Reading the interface of a nanobody designed against NlpE

The target is the copper resistance protein NlpE from Mesonia, or possibly one domain of it. The site combines several strands with neighbouring loops and presents a mixture of charged, polar and hydrophobic side chains.

Target sequence: MKIKILGSILVLFNLLSCNPTSIDYVGVYEGKLPCDGCDEVETKLTLKEDEAYMLYEIYKSSNGNEIKRITGNFEWTDTQDVLVIQQVEALPIYFKIEENRVIQLDPQGKSYSNEQDYILTKIEE

Starting nanobody (VHH), 115 residues: QLQLVESGGGLVQAGGSMRLSCAASRNIPLVYVGWHRQAPGKQRELVAKIFYGETTYADSVKGRFTISRDNTKNTVYLQMNSLKVEDTAVYYCAAATELNPKFYWGQGTQVTVSS

In silico complex, binder last:
Amino acid sequence: MKIKILGSILVLFNLLSCNPTSIDYVGVYEGKLPCDGCDEVETKLTLKEDEAYMLYEIYKSSNGNEIKRITGNFEWTDTQDVLVIQQVEALPIYFKIEENRVIQLDPQGKSYSNEQDYILTKIEE
Amino acid sequence: QLQLVESGGGLVQAGGSMRLSCAASRNIPLVYVGWHRQAPGKQRELVAKIFYGETTYADSVKGRFTISRDNTKNTVYLQMNSLKVEDTAVYYCAAATELNPKFYWGQGTQVTVSS
């Protein structure tokens, strides 16, 4: 009656392997994104292990800046390493996760033709 | 930059019909157009939308309401048939471009359905 302890360890190991991505996505990402009706959006995206996010945006214009802060939980999509922030009063926001950056995709989750303009780079502490 | 102006609201008896219109101030590519509504004391909810050409309806209005778009007039319509007292709300037009996920909103138009 001494063998059942090993089964518990294996179950815990299998639960840890259910990660939807192998990329270490947790962290803070920064960049400048295009916008309609402003010069640019200075963007800070924080991603956490529990699928929580914070999106901090500074809309830059000659008439002054507008600051927006959005928090919630993101969802993984059916596309490998792509997450979505669903919103009721705005279009969904898609990000493709890569090693040290994320790339904002269009509202259908597809790459923009000028993809380099939509990169947020992971910053170090 | 983009202004949306709703019209066509008012008082109607239950079982009746009404058509809402939303005029856009500019002819720009809109990837989203939609109708939302807010009843007294409730949160604003989606009624109907056209998103990249695909139409979606809330379950509560499916089969009774029809959203349509006339790009030559920069106008979005909501045809509402078989109206119920529960459809009473302020109806808002919403639109978005591909680069700005935040909606442009109209001022709203009141729809009141009497029994």
């Amino acid at each position: 009656m001494k063998i059942k302890i090993l089964g518990s360890i294996l179950v815990l190991f299998n639960l840890l392997s259910c990660n939807p991505t192998s990329i270490d996505y947790v962290g803070v990402y920064e960049g400048k994104l295009p916008c309609d009706g402003c010069d640019e959006v200075e963007t800070k995206l924080t991603l956490k292990e529990d699928e929580a996010y914070m999106l901090y945006e500074i809309y830059k214009s000659s008439n002054g800046n507008e600051i927006k802060r959005i928090t919630g939980n993101f969802e993984w999509t059916d596309t490998q390493d792509v997450l979505v922030i669903q919103q009721v009063e705005a279009l969904p926001i898609y990000f493709k996760i890569e090693e040290n950056r994320v790339i904002q995709l269009d509202p259908q989750g597809k790459s923009y033709s000028n993809e380099q303009d939509y990169i947020l780079t992971k910053i170090e502490e | 930059q983009l202004q949306l102006v709703e019209s066509g609201g008012g008082l109607v008896q239950a079982g009746g019909s009404m058509r809402l219109s939303c005029a856009a101030s500019r002819n720009i590519p809109l990837v989203y157009v939609g109708w939302h509504r807010q009843a007294p004391g409730k949160q604003r909810e989606l009624v109907a939308k056209i998103f990249y050409g695909e139409t979606t309806y809330a379950d509560s209005v499916k089969g009774r309401f029809t959203i349509s778009r006339d790009n030559t007039k920069n106008t979005v319509y909501l045809q509402m048939n078989s109206l119920k007292v529960e459809d009473t709300a302020v109806y808002y037009c919403a639109a978005a471009t591909e680069l700005n996920p935040k909606f442009y909103w109209g001022q709203g138009t009141q729809v009141t359905v009497s029994s």

Numbering runs sequentially along each chain and follows no antibody scheme. All structures and outcomes here are computed rather than measured, so real binding may differ. Each step mutates the current lead, the best design so far.

Step 1. Is the K102N variant, altered in CDR3, a stronger or weaker binder than the starting design?

Prediction: Stronger, and it becomes the current lead. The binder's Lys102 sits near the target's Lys68, setting two positive charges side by side. Neutral asparagine rests against that lysine instead, so relief of repulsion is a likely explanation. The binder's Leu99 also gains contact with target Tyr112.

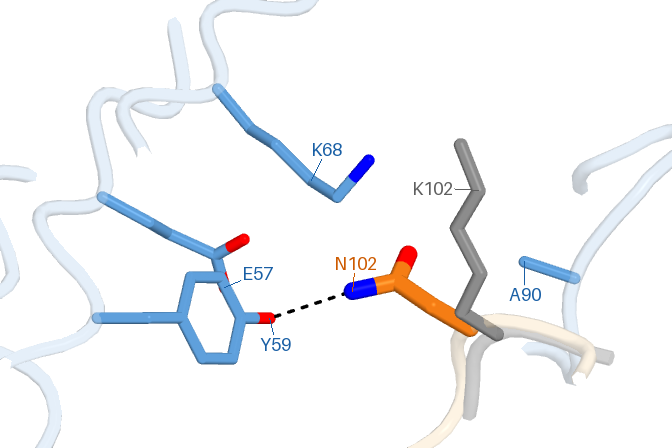
K102N, with the old side chain in gray, the new one in orange, and target Glu57, Tyr59, Lys68 and Ala90 in blue. Each close-up shows one of several predicted models, with close polar atoms joined by dashes; the discussion ignores those that don't recur across predictions.

Step 2. What is the verdict on L99M, also in CDR3?

Prediction: Beneficial, and carried forward. Leucine touches target Cys35, Asp36, Tyr112 and Tyr118, while methionine keeps only the first two. However, hydrogen bonds appear from binder Asn102 to target Lys68 and from binder Tyr104 to the backbone of target Asp36. The flexible, unbranched methionine may let the surrounding loop settle better.

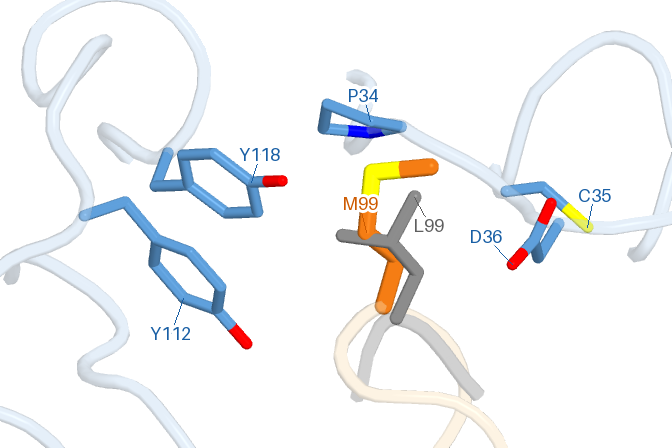
L99M beside target Cys35, Asp36, Tyr112 and Tyr118.

Step 3. How does E98Y in CDR3 affect complex formation?

Prediction: It is essentially unaffected, and the lead keeps Glu98. Tyrosine removes a negative charge near target Asp106 and lies against that residue and Pro107, preserving the contact and backbone hydrogen bond with target Tyr112. These contacts look attractive and do not explain the lack of gain.

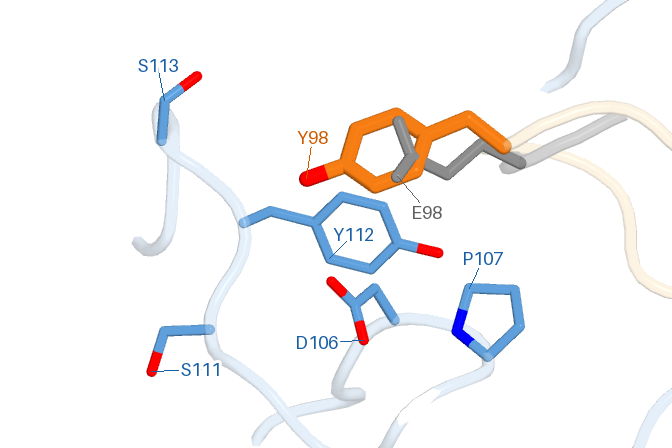
E98Y beside target Asp106, Pro107 and Tyr112.

Step 4. Do Y52R in CDR2 and F103W in CDR3 together make a stronger or weaker binder?

Prediction: Far weaker, so the lead stands. Its Tyr52 touches target Gln108, and its Phe103 lies across target Glu89, Ala90 and Leu91. The variant cannot be placed reliably on the target, and either the new charge or the larger ring could be responsible.

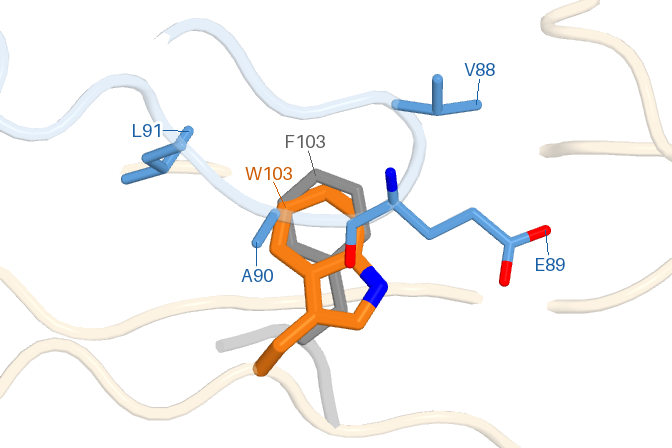
F103W laid onto the earlier design's pose, with target Glu89, Ala90 and Leu91.

Step 5. What is the verdict on Y52I with N102Q?

Prediction: Strongly detrimental, and neither is kept. The lead's Tyr52 meets target Gln108, while its Asn102 hydrogen bonds to target Tyr59 and Lys68. One mutation removes an aromatic ring and the other lengthens an amide side chain, but no dependable binding arrangement emerges and their effects cannot be separated.

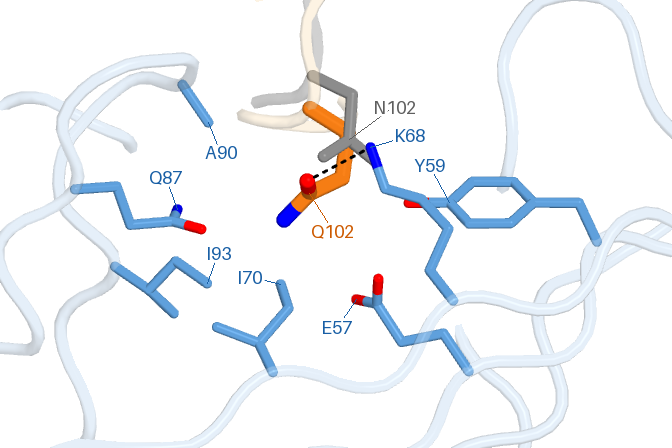
N102Q near target Glu57, Tyr59 and Lys68.

Step 6. What does P101H in CDR3 do to complex formation?

Prediction: Complex formation is favoured, giving a new lead. Like proline, histidine nestles against target Leu91 and Ile93 and makes a backbone-to-backbone hydrogen bond with Leu91. Its polar ring adds a hydrogen bond to target Glu57, which plausibly outweighs the one lost between binder Asn102 and target Lys68.

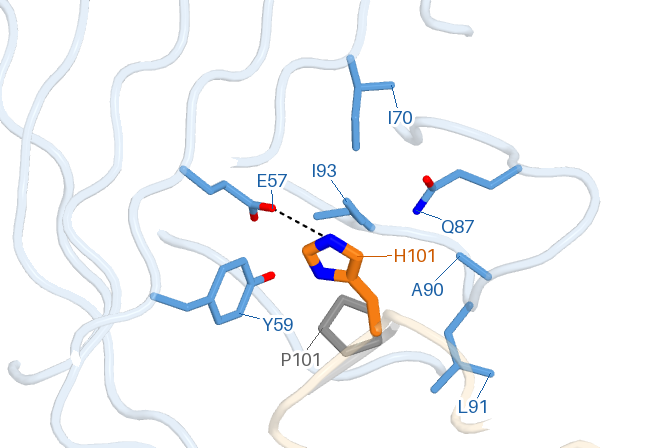
P101H among target Glu57, Gln87, Leu91 and Ile93.

Step 7. Is the H101D variant stronger or weaker than the current lead?

Prediction: Far weaker, so the binder keeps His101. Histidine links target Glu57 with Leu91 and Ile93, whereas the aspartate variant has no trustworthy pose. A carboxylate would probably repel the glutamate and suit those hydrophobic neighbours poorly.

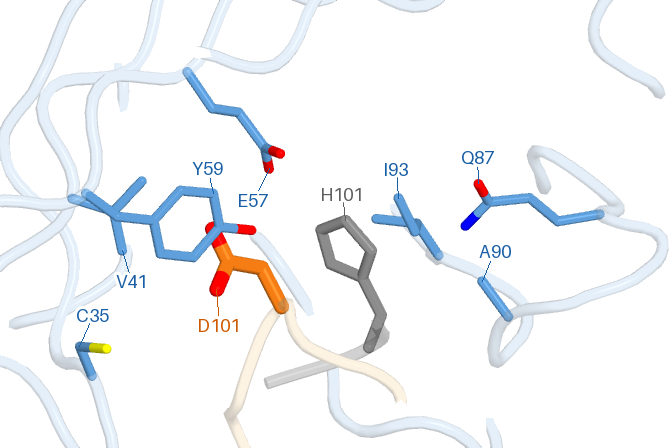
H101D laid onto the earlier design's pose, with target Glu57, Tyr59 and Ile93.

Step 8. And the verdict on H101G?

Prediction: Strongly detrimental, and histidine stays. Glycine retains the backbone hydrogen bond to target Leu91 but loses the bond to Glu57 and the packing against Leu91 and Ile93. The nanobody shifts, and its Asn102 leaves target Lys68. Backbone pairing alone seems too little to hold this loop in place.

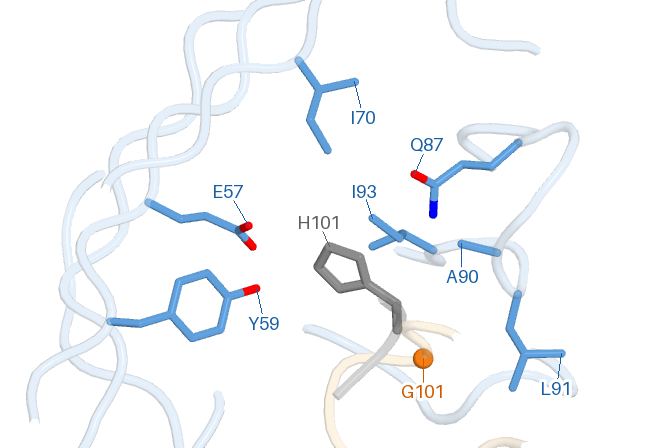
H101G among target Glu57, Leu91 and Ile93.

Step 9. How do N102L and F103Y together affect complex formation?

Prediction: It is favoured, and both enter the lead. Leucine trades asparagine's hydrogen bond to target Tyr59 for nonpolar contact with it, while still touching Lys68. Tyrosine covers target Glu89, Ala90 and Leu91 as phenylalanine does. Meanwhile, binder Asn100 now touches and hydrogen bonds to target Tyr59. The pair may add packing while leaving that tyrosine a polar partner, though neither mutation can be credited alone.

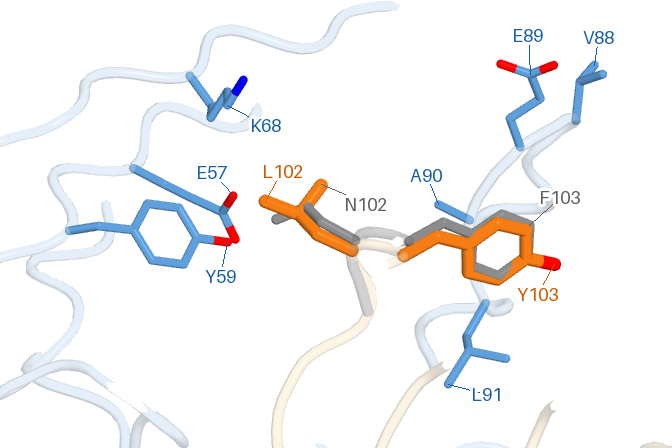
N102L and F103Y with target Tyr59, Lys68, Glu89, Ala90 and Leu91.

Step 10. Does combining Y52S with L102T strengthen or weaken binding?

Prediction: It weakens binding greatly, and the lead is unchanged. Serine hydrogen bonds to target Gln108 and still touches it, but lacks tyrosine's reach to Pro107. Threonine keeps target Lys68 and loses Tyr59. Binder Asn100 also abandons that tyrosine for the backbone of target Asp36, and binder His101 loses its packing against target Glu57. The new hydrogen bonds apparently cannot replace the lost contacts.

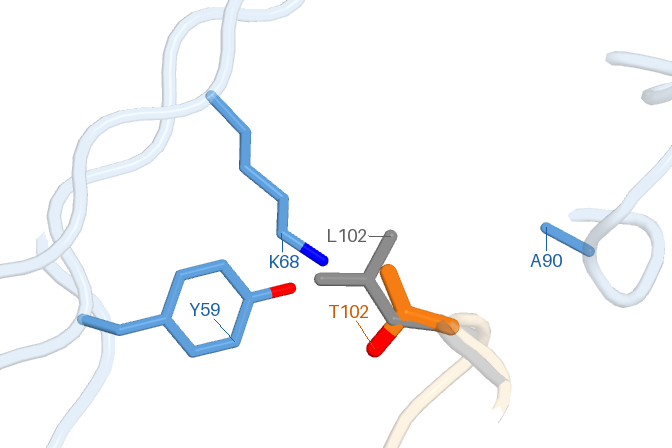
L102T beside target Tyr59, Lys68 and Ala90.

Step 11. What is the verdict on Y103A?

Prediction: Strongly detrimental, so it is dropped. Where tyrosine spans target Glu89, Ala90 and Leu91, alanine only grazes the first two. Binder Asn100 loses target Tyr59, and binder His101 no longer leans on target Leu91. The ring probably both covers the target loop and braces its own neighbours.

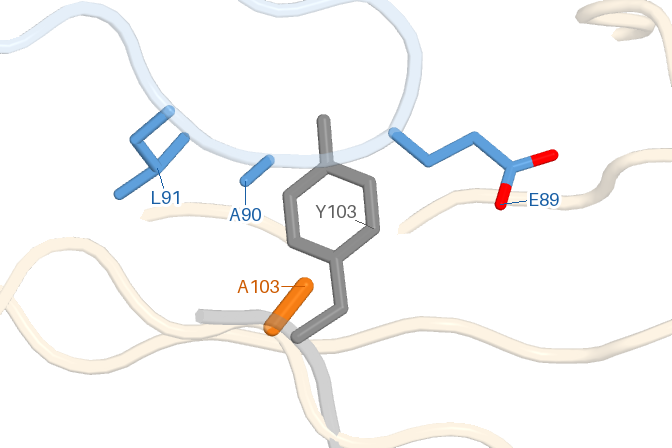
Y103A beside target Glu89, Ala90 and Leu91.

Step 12. What happens to complex formation with Y103W and Y104N, both in CDR3?

Prediction: It is disfavoured, and both tyrosines stay. Tryptophan still covers target Glu89, Ala90 and Leu91. Asparagine finds no lasting partner, giving up the hydrogen bonds from binder Tyr104 to the side chain and backbone of target Asp36. Binder Asn100 also loses target Tyr59. Either mutation could contribute to the decline.

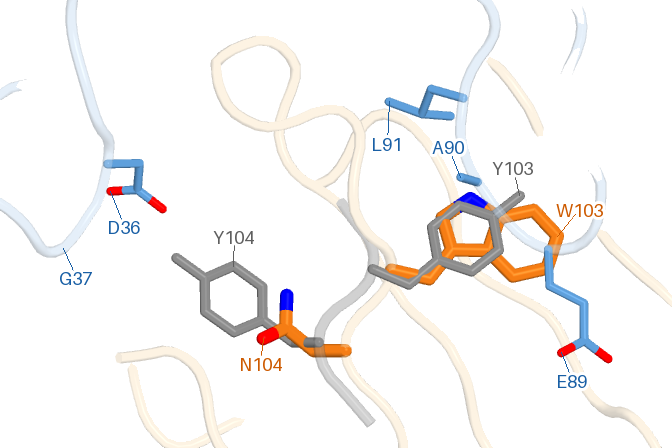
Y103W and Y104N with target Asp36, Glu89, Ala90 and Leu91.

Step 13. Is the CDR3 variant N100W a stronger or weaker binder?

Prediction: Weaker, so asparagine remains. Tryptophan preserves the contact and hydrogen bond with target Tyr59 and also reaches Val41 and Glu57. But binder Met99 loses target Pro34 and Asp36, suggesting that the bulky ring gains its contacts at its neighbour's expense.

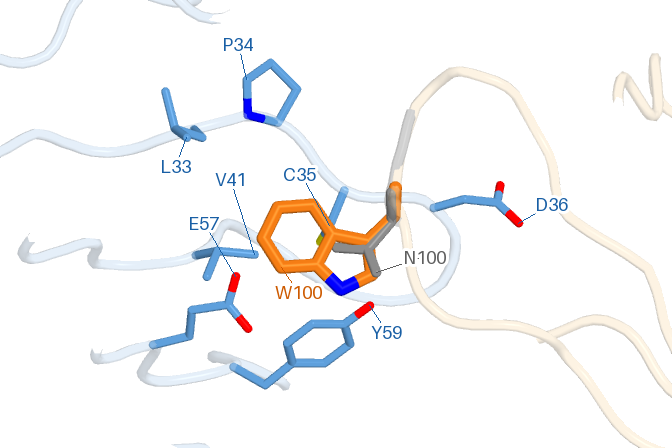
N100W among target Pro34, Asp36, Val41, Glu57 and Tyr59.

Step 14. What is the verdict on I28G in CDR1?

Prediction: Neutral, leaving the lead as it is. Isoleucine only brushes target Asp36, and glycine makes no consistent contact. There seems little to lose at this edge of the interface.

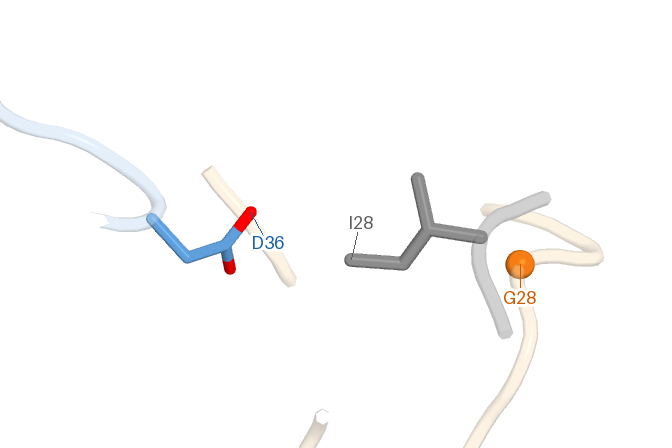
I28G near target Asp36.

Step 15. How does R26N, also in CDR1, affect complex formation?

Prediction: It is about unchanged, and the mutation is not adopted. Arginine hardly reaches target Asp36, and asparagine has no stable contact. Opposite charges probably contribute little when they meet so loosely. Binder Thr97 gains a hydrogen bond to that aspartate without a clear net benefit.

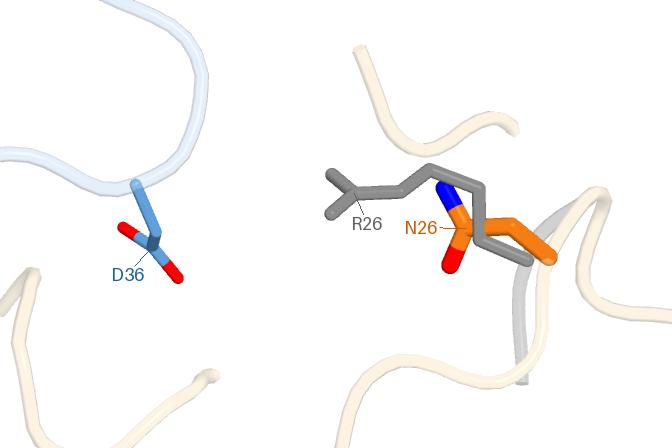
R26N near target Asp36.

Step 16. Is the Y103M variant stronger or weaker than the current lead?

Prediction: Far weaker, so tyrosine is retained. Methionine touches the same target residues, Glu89, Ala90 and Leu91. Elsewhere, binder Glu98 loses target Pro107 and binder Asn100 loses target Tyr59, although binder Met99 gains a backbone hydrogen bond to target Tyr118. A flexible chain may fail to support CDR3 as a flat, rigid ring does.

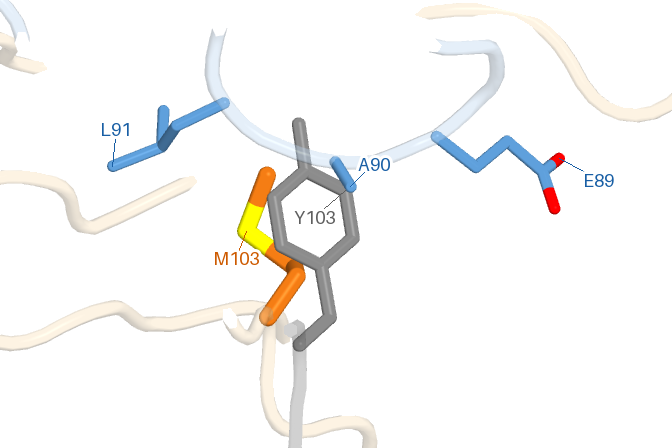
Y103M beside target Glu89, Ala90 and Leu91.

Step 17. What is the verdict on Y52V?

Prediction: Detrimental, and it is set aside. Tyrosine rests on target Pro107 and Gln108, while the shorter valine reaches only Gln108. Aromatic rings often sit well against proline, and this single mutation suggests that the ring's reach matters here.

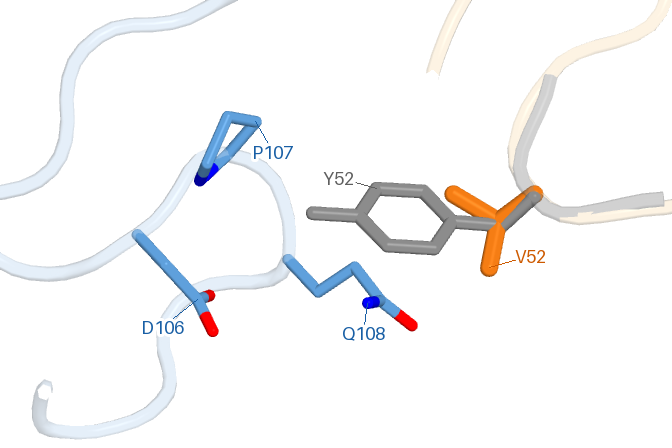
Y52V beside target Asp106, Pro107 and Gln108.

Step 18. What do Y103R and Y104P together do to complex formation?

Prediction: It is strongly disfavoured, and the lead holds. The binder's Tyr103 covers target Glu89 through Leu91, and its Tyr104 hydrogen bonds to target Asp36. The variant yields no reliable pose to compare. Arginine puts a charge on a partly hydrophobic patch, while proline removes a hydroxyl and constrains the backbone, so either could be disruptive.

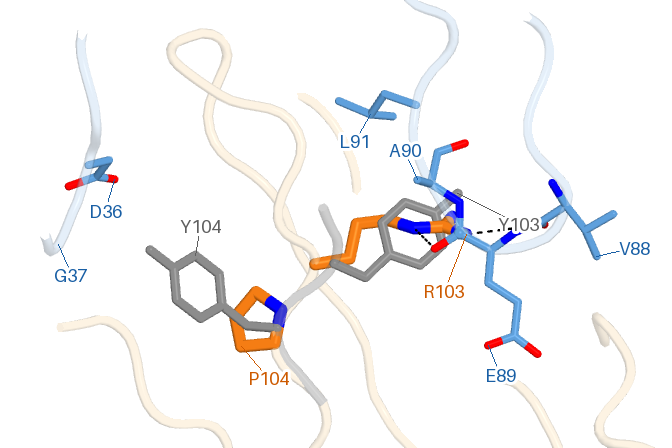
Y103R and Y104P with target Asp36, Glu89, Ala90 and Leu91.

The best design overall carries L99M, P101H, K102L (by way of asparagine) and F103Y. It is predicted to bind far better than the start, and its interface is modelled with confidence.

Final sequence: QLQLVESGGGLVQAGGSMRLSCAASRNIPLVYVGWHRQAPGKQRELVAKIFYGETTYADSVKGRFTISRDNTKNTVYLQMNSLKVEDTAVYYCAAATEMNHLYYWGQGTQVTVSS

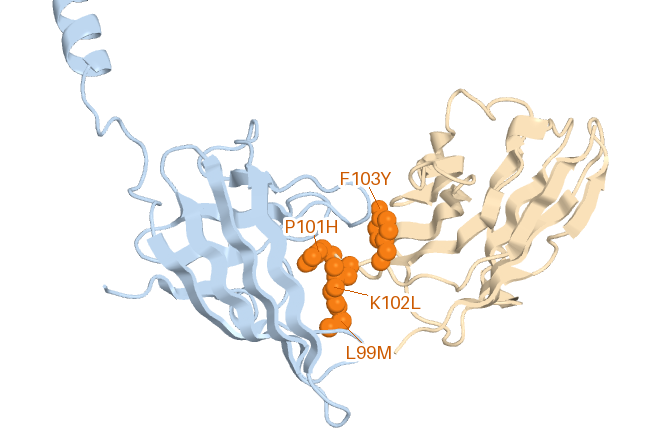
The final complex, with the target pale blue, the binder pale orange and side chains that differ from the start as orange spheres.

So what does this target want from a binder? The predictions favour an interface carried by CDR3 around target Leu91, which binder Tyr32, Phe51 and Ala96 also touch. At binder position 101 they favour histidine, which pairs its backbone with target Leu91, packs against Leu91 and Ile93, and hydrogen bonds to Glu57 and Gln87. At 103 they favour an aromatic ring, with tyrosine in the best design. At 102 they favour an uncharged side chain beside target Lys68, with leucine doing best in company with binder Tyr103.

Around that centre, the preferred binder has flexible Met99 along target Pro34 to Asp36, compact Asn100 bonding to target Tyr59, Tyr104 bonding to target Asp36, and aromatic Tyr52 over target Pro107 and Gln108. Its framework meets target Glu89 through a salt bridge from Arg44 and packing from Trp105. Binder positions 26, 28 and 98 tolerate the mutations tried. The predictions argue against lysine at 102, aspartate or glycine at 101, tryptophan's bulk at 100, and giving up the rings at 52 and 103.